The target is a MazF family transcriptional regulator.

Target sequence: MSNSPKARFGEIWSVEFIYPNDPKYKQKVQKIYKITPITKLVLIISDHTIQRPTYIGVLLTSQSNINSGIKLSKGTANLHKLSFVQPYQIYTFPKKQLKNKIGELPSSYMLDVYENVLKEINFTWYLDNIDT

Starting minibinder sequence: MKEIKNFSAQKKDGEYYLVVVKFIIDENGKVTWRIKPIKLLISPEIAKLLAQVLRRKSKEAAIILKEYGVDLDKVYATFGGVETVN

Folding the sequences together gives this model.
């Protein structure tokens, strides 16, 4: 049956995640270490209307000692606690690594996210260097 | 001599564009300009977000250009954009 959900721009999903610099990520040592992915929340920022085998997302954190990023109050997008979107934590991942849809961020928040992601990928440099 | 860029998101024939205009203002206040559309493969939802970012980025330039008598709507109309993306 074709009722499998597909992630959409602005949705928050849980994902099984391994940080790229995790020592367990190295292929040569995988037999020595058990790979233990963590569960992270990710906000989908890629355009779901363009068919790709991967999603692009930005991570969320609920750690109270990290006050950077875009604040999401408890209850926003069904989040159970205060969270922060981290626009510098941009990752691509296969569709199969998405597990559960948590919620959907309102459009007003997506403007702030989008602008900060553009800053992180140096969109200012691009605009400054367009030759007409 | 001054150079000023202005940016807009435009929709033309069902396609979305980042449109950049570079204005050159000489010492006498005479304004010339060049326009470059850049086609984007984006959804309407992304285009609306981009349009708002570009408006914020272009706000200061728009104020200055109006002081020199530039009608930005007429400039962007030369691209043939039927709709400015809001």
């Amino acid at each position: 049956m074709s009722n499998s959900p597909k992630a959409r721009f602005g949705e928050i999903w849980s994902v099984e995640f391994i940080y790229p610099n995790d020592p367990k990520y190295k292929q040569k040592v995988q037999k020595i270490y058990k790979i233990t992915p963590i569960t992270k929340l990710v906000l989908i920022i890629s355009d779901h209307t363009i068919q790709r085998p991967t999603y692009i997302g930005v991570l969320l954190t609920s750690q109270s000692n990290i006050n950077s990023g875009i604040k999401l109050s408890k209850g926003t997008a069904n989040l159970h606690k205060l969270s922060f979107v981290q626009p510098y934590q941009i990752y691509t991942f296969p569709k199969k690594q998405l597990k559960n849809k948590i919620g959907e961020l309102p459009s007003s928040y997506m403007l702030d996210v989008y602008e900060n992601v553009l800053k992180e990928i140096n969109f200012t440099w691009y605009l400054d260097n367009i030759d007409t | 001599m001054k150079e000023i860029k202005n940016f807009s998101a435009q929709k033309k024939d069902g396609e979305y564009y980042l449109v950049v205009v570079k204005f050159i203002i000489d010492e006498n206040g005479k304004v010339t300009w060049r326009i470059k559309p850049i086609k984007l493969l984006i959804s309407p939802e992304i285009a609306k977000l981009l349009a708002q970012v570009l408006r914020r980025k272009s706000k200061e330039a728009a104020i200055i250009l109006k002081e020199y008598g530039v009608d930005l709507d007429k400039v962007y109309a030369t691209f043939g954009g039927v709709e400015t993306v809001n």

All structures here are computed, so every effect on binding is a prediction rather than a measurement.

Q: What does I42M/E45G/L50I/R56K do to the starting binder?

A: Predicted affinity is lower, so the start remains the working design. In the binder's first helix, isoleucine at 50 keeps target Y114 but loses F123, while lysine at 56 keeps the salt bridge to target E115 but loses L111. Positions 42 and 45 had little contact to lose, so thinner helix packing is the likely cost.

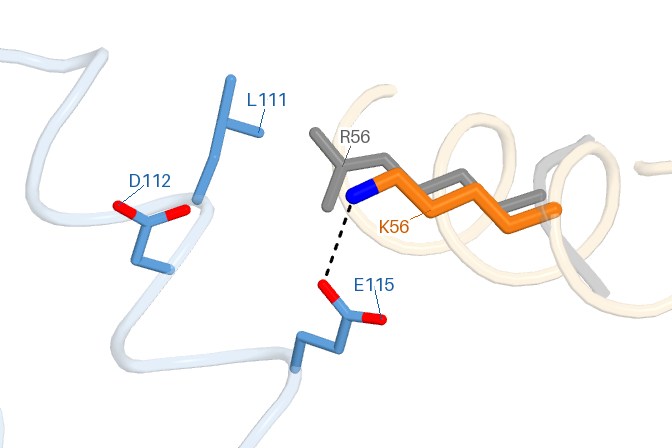
R56K, with the old side chain in gray, the new in orange, and target L111, D112 and E115 in blue. These views use one predicted model apiece and draw its polar contacts as dashes; the text follows the consensus of the predictions, so the two can differ.

Q: How does S43R/L54V fare?

A: The calculation strongly disfavors it and finds no reliable pose. In the working design, the loop backbone of binder S43 hydrogen-bonds to target D47, and helix residue L54 rests against target L127. Arginine may crowd the loop, or valine may be too short to reach.

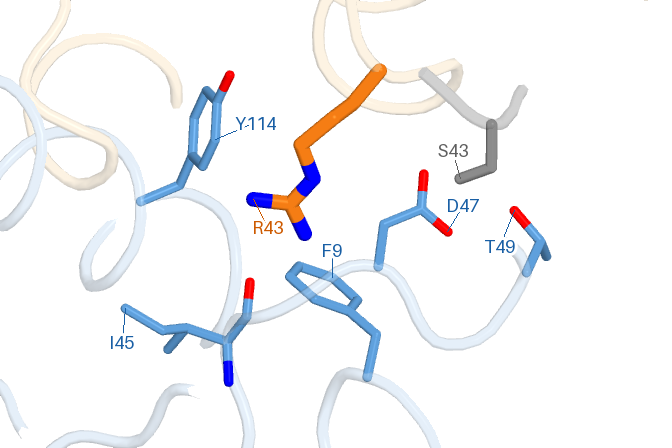
S43R overlaid on the earlier design's pose, with target F9, I45, D47, T49 and Y114.

Q: What follows from L49R/K57S?

A: The pair is predicted to be very harmful, and the binder's placement becomes uncertain. Binder L49 lay in a hydrophobic patch of target F9, M110, L111 and Y114, where burying a charge is probably costly. Serine also lacks the long chain that K57 laid against target L127.

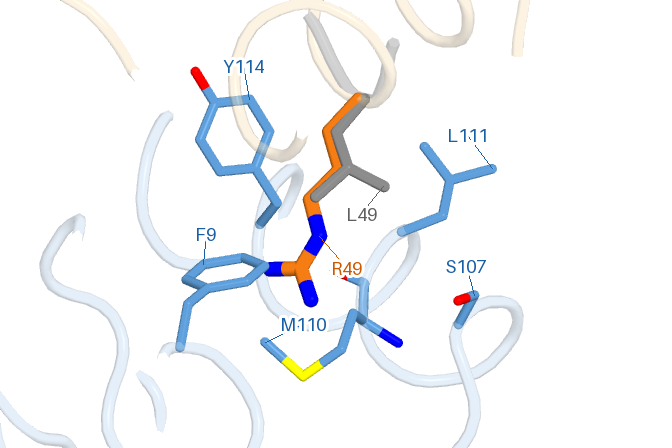
L49R overlaid on the earlier design's pose, with target F9, S107, M110, L111 and Y114.

Q: What is the effect of Y16F/I42M?

A: Predicted affinity is higher, and this becomes the working design. Binder position 16, on the second strand, has no lasting target contact, and loop position 42 only grazes target D47 with either side chain. Binder S43 gains packing against target T49, while R34 loses its hydrogen bond to target T132. These contacts do not readily explain the gain.

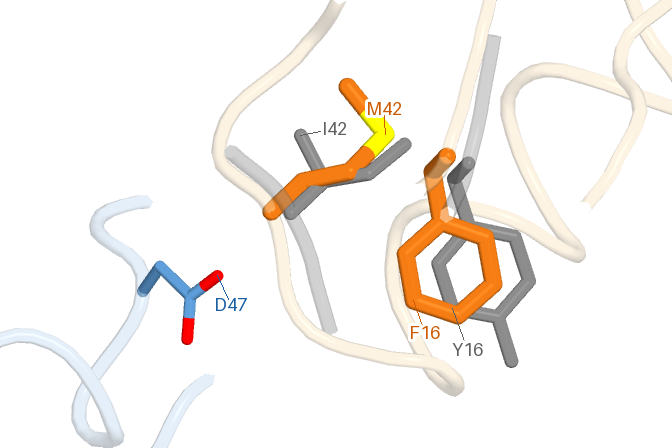
Binder swaps I42M and Y16F, with target D47.

Q: How does K5R/R56W compare?

A: The modelled interaction gets weaker. On the binder's first strand, arginine preserves the hydrogen bonds of K5 to the backbone of target L127, D128 and I130. Tryptophan at 56, however, gives up the salt bridge to target E115 and finds no stable partner, making it the likelier cause.

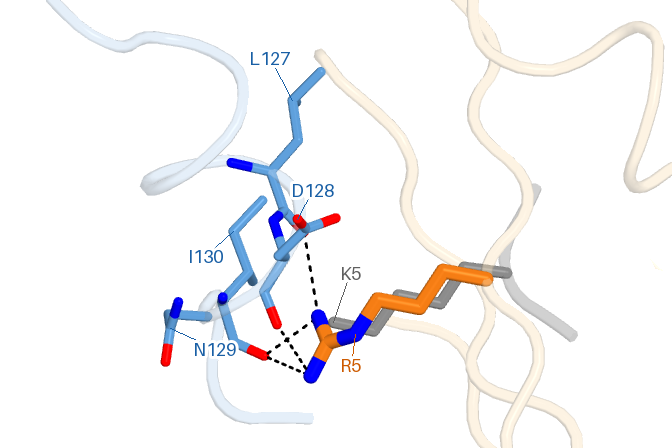
K5R beside target L127, D128, N129 and I130.

Q: What happens with I24T/I35M/K57Y/F79M?

A: The set is predicted to be beneficial and is carried forward. Binder Y57 keeps lysine's contact with target L127, adds packing against T124 and hydrogen-bonds to D128, which suits a ring tipped with a hydroxyl. Binder L54 also reaches target F123, though contacts with target Y126 and T49 lapse. The other swapped positions make no lasting target contact, so tyrosine is the plausible contributor, although it is not tested alone.

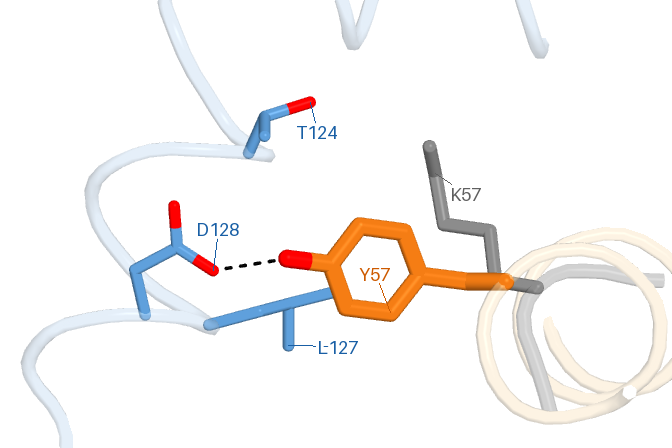
K57Y beside target T124, L127 and D128.

Q: What comes of A9V/L41Q?

A: The modelled interaction gets stronger, and both swaps join the working design. Binder strand position 9 stays off the target, and glutamine at loop position 41 only brushes target I50, against which leucine had packed. Elsewhere, binder F7 gains target I130 and R56 gains a salt bridge to target D112, while L54 loses target F123. Any benefit may therefore be indirect.

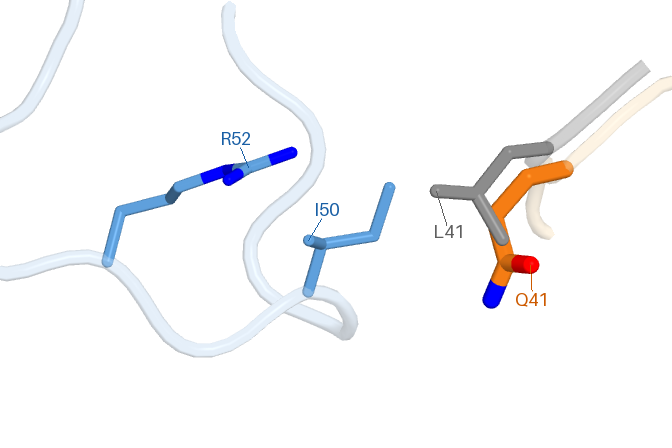
L41Q beside target I50 and R52.

Q: How does the calculation treat Q10Y/I38R/Y57K/V75A?

A: It disfavors the variant. On the binder's third strand, R38 keeps target I130 and adds a hydrogen bond to the backbone of D131, but lysine at 57 loses target T124 and D128. With positions 10 and 75 out of contact, removing the tyrosine probably outweighs the new bond.

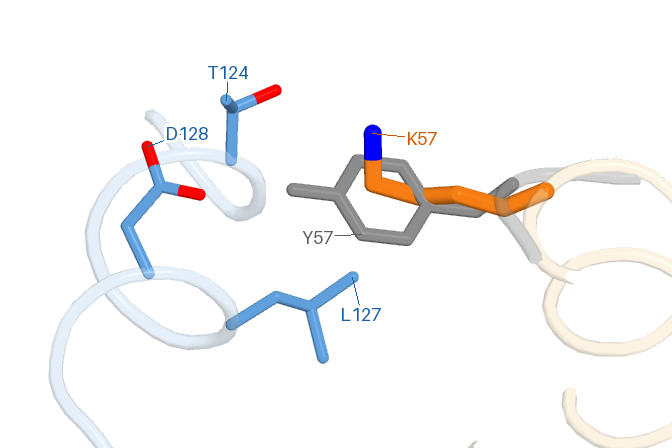
Y57K beside target T124, L127 and D128.

Q: What does F7K/K22H/M42F/L54D do?

A: Predicted affinity is far lower, with no dependable model of the complex. Binder F7 and L54 both covered target L127, with F7 also on I130, and charged replacements likely suit these nonpolar partners poorly. Histidine may also forfeit the salt bridge from binder K22 to target D131.

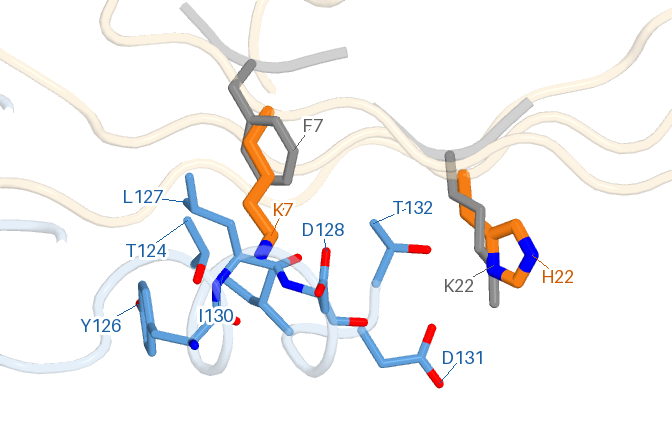
F7K and K22H overlaid on the earlier design's pose, near target L127, I130, D131 and T132.

Q: And K5G/K22R/R34N/K36R?

A: These strand swaps are predicted to be highly deleterious, and no convincing pose emerges. All lie along the target's C-terminal tail. Glycine removes the amine with which binder K5 could hold the target backbone, a plausible cause, though the changes near target T132 may contribute.

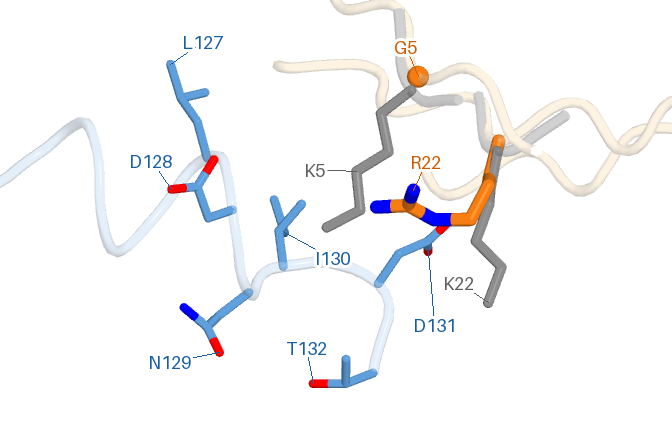
K5G and K22R along target residues L127 to T132.

Q: Where does N6Y/Q41F/V53I/Y57K lead?

A: To lower predicted affinity. Binder I53 trades target L118 for L111, and K57 again lacks tyrosine's contacts with target T124 and D128. The aromatics at 6 and 41 add no firm contact, and binder K22 loses its salt bridge to target D131. The cost may be shared among these changes.

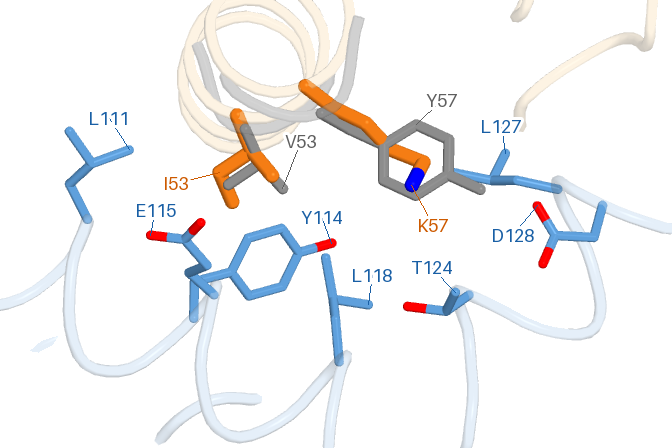
V53I and Y57K near target L111, L118, T124, L127 and D128.

Q: What is predicted for R34Q/V53E/R56K/Y57P?

A: The modelled interaction gets much weaker, and the binder cannot be placed with confidence. Glutamate brings a negative charge to where binder V53 met target Y114, L118 and the acidic E115. Proline removes the tyrosine ring and may distort the helix. Either could account for the drop.

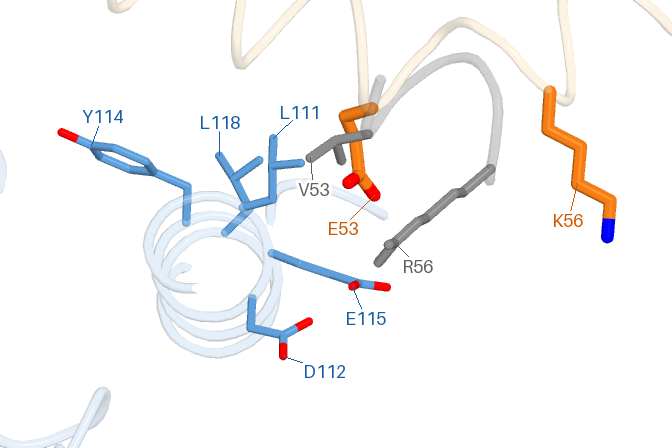
V53E and R56K near target L111, D112, Y114, E115 and L118.

Q: How does K5W/R56H turn out?

A: It is strongly disfavored by the calculation, leaving the pose unresolved. Tryptophan is unlikely to reproduce the hydrogen bonds from binder K5 to the target backbone. Histidine, short and mostly neutral, is probably a poor substitute for binder R56 opposite target D112 and E115.

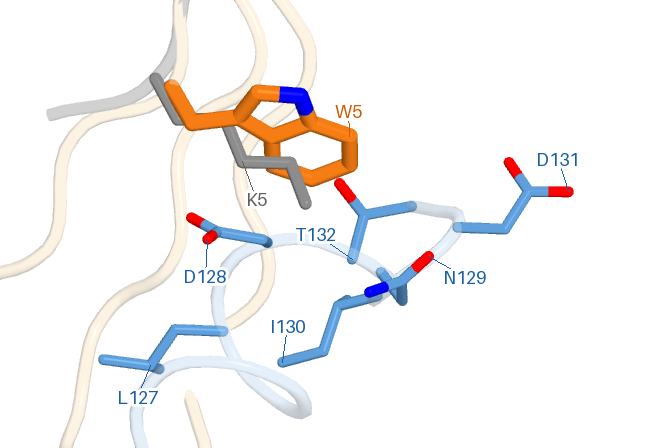
K5W along target residues L127 to T132.

Q: What about K22R/V53L?

A: Predicted affinity is much lower. Binder R22 keeps the salt bridge to target D131 and adds a hydrogen bond to T132. However, binder L53 and I46 both lose target Y114, and F7 loses target I130. Leucine may fit poorly where compact valine sat, though the contacts only partly explain so large a drop.

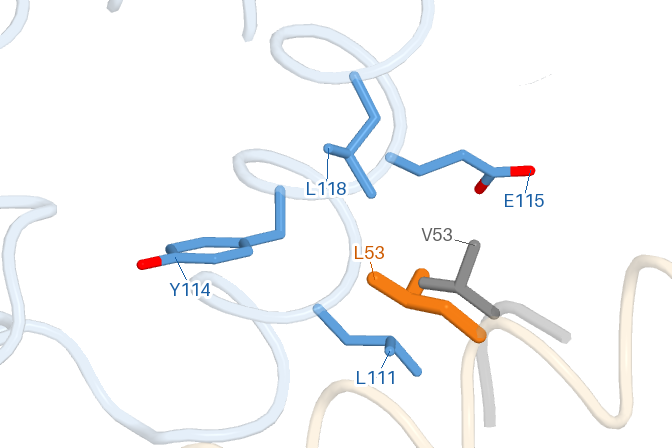
V53L among target L111, Y114, E115 and L118.

Q: What results from K36R/M42I/L49I/L50F?

A: The variant is predicted to be harmful. In the binder helix, I49 loses target M110, F50 loses target Y114, and neighboring I46 and V53 also come away from Y114. A new hydrogen bond from binder R36 to the backbone of target D131 does not compensate. Shape seems to matter here as well as hydrophobicity.

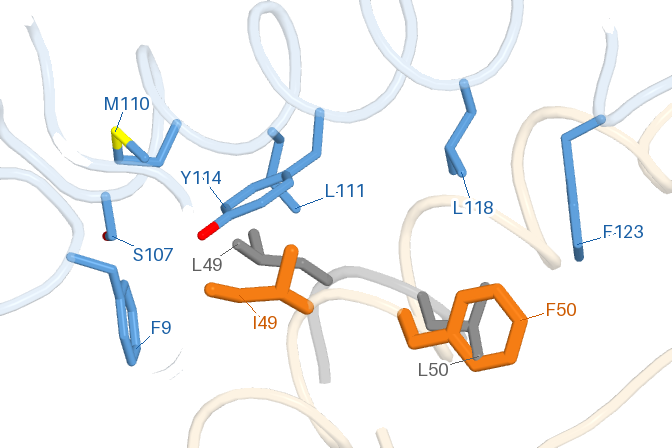
L49I and L50F near target F9, M110, L111, Y114 and F123.

Q: How does M35Y/M42L/S43D/Q52E perform?

A: The calculation disfavors it. Binder D43 retains the backbone hydrogen bond to target D47 but brings like charges together, which probably causes repulsion. Binder E52 still lies against target L111, and positions 35 and 42 remain marginal contacts.

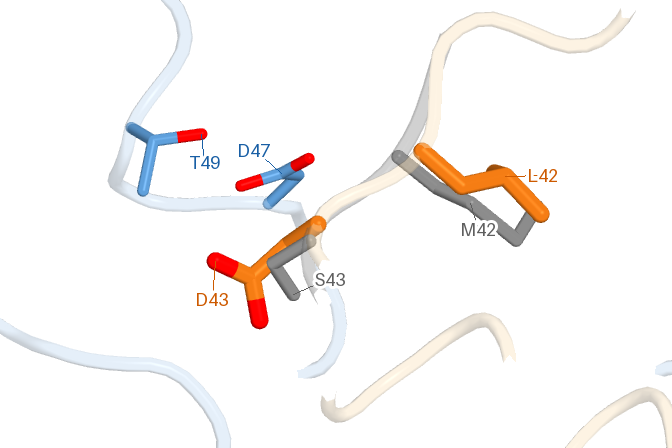
S43D and M42L beside target D47 and T49.

Q: What is the outcome of I46H/V53I?

A: The modelled interaction gets far weaker. Binder H46 keeps target F9, D47 and Y114 and adds a hydrogen bond to Y114, while I53 adds target L111. Yet binder L50 loses target Y114 and F7 loses target I130. Burying a polar ring may be costly, and extra bulk at 53 may shift the helix.

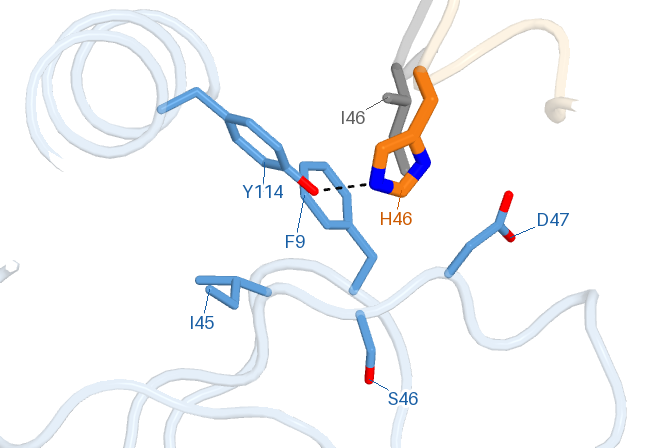
I46H among target F9, I45, S46, D47 and Y114.

The best design overall carries A9V/Y16F/I24T/I35M/L41Q/I42M/K57Y/F79M, and its predicted affinity is far higher than that of the start.

Final sequence: MKEIKNFSVQKKDGEFYLVVVKFTIDENGKVTWRMKPIKLQMSPEIAKLLAQVLRRYSKEAAIILKEYGVDLDKVYATMGGVETVN

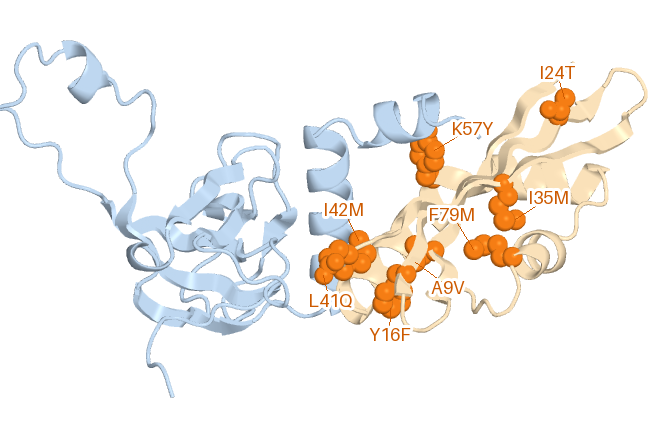
The final complex, with the target in pale blue, the binder in pale orange and side chains that differ from the start as orange spheres.

The predictions favor a binder helix with a closely fitted aliphatic face: I46, L49, L50, V53 and L54 against target F9, M110, L111, Y114, L118, F123 and L127. At its edge, they favor arginine at 56 to pair with target D112 and E115, and tyrosine at 57 to meet target T124, L127 and D128. The binder's strands hold the target's tail, with K5 bonding to its backbone, K22 pairing with D131, and hydrophobic F7, V20 and I38 covering I130.

The calculation disfavors variants that put charged or polar groups on the nonpolar face, enlarge binder V53, reshape L49 or L50, place an acid beside target D47, or give up K5, R56 or Y57. Because the swaps always come in groups, each of these preferences is an inference.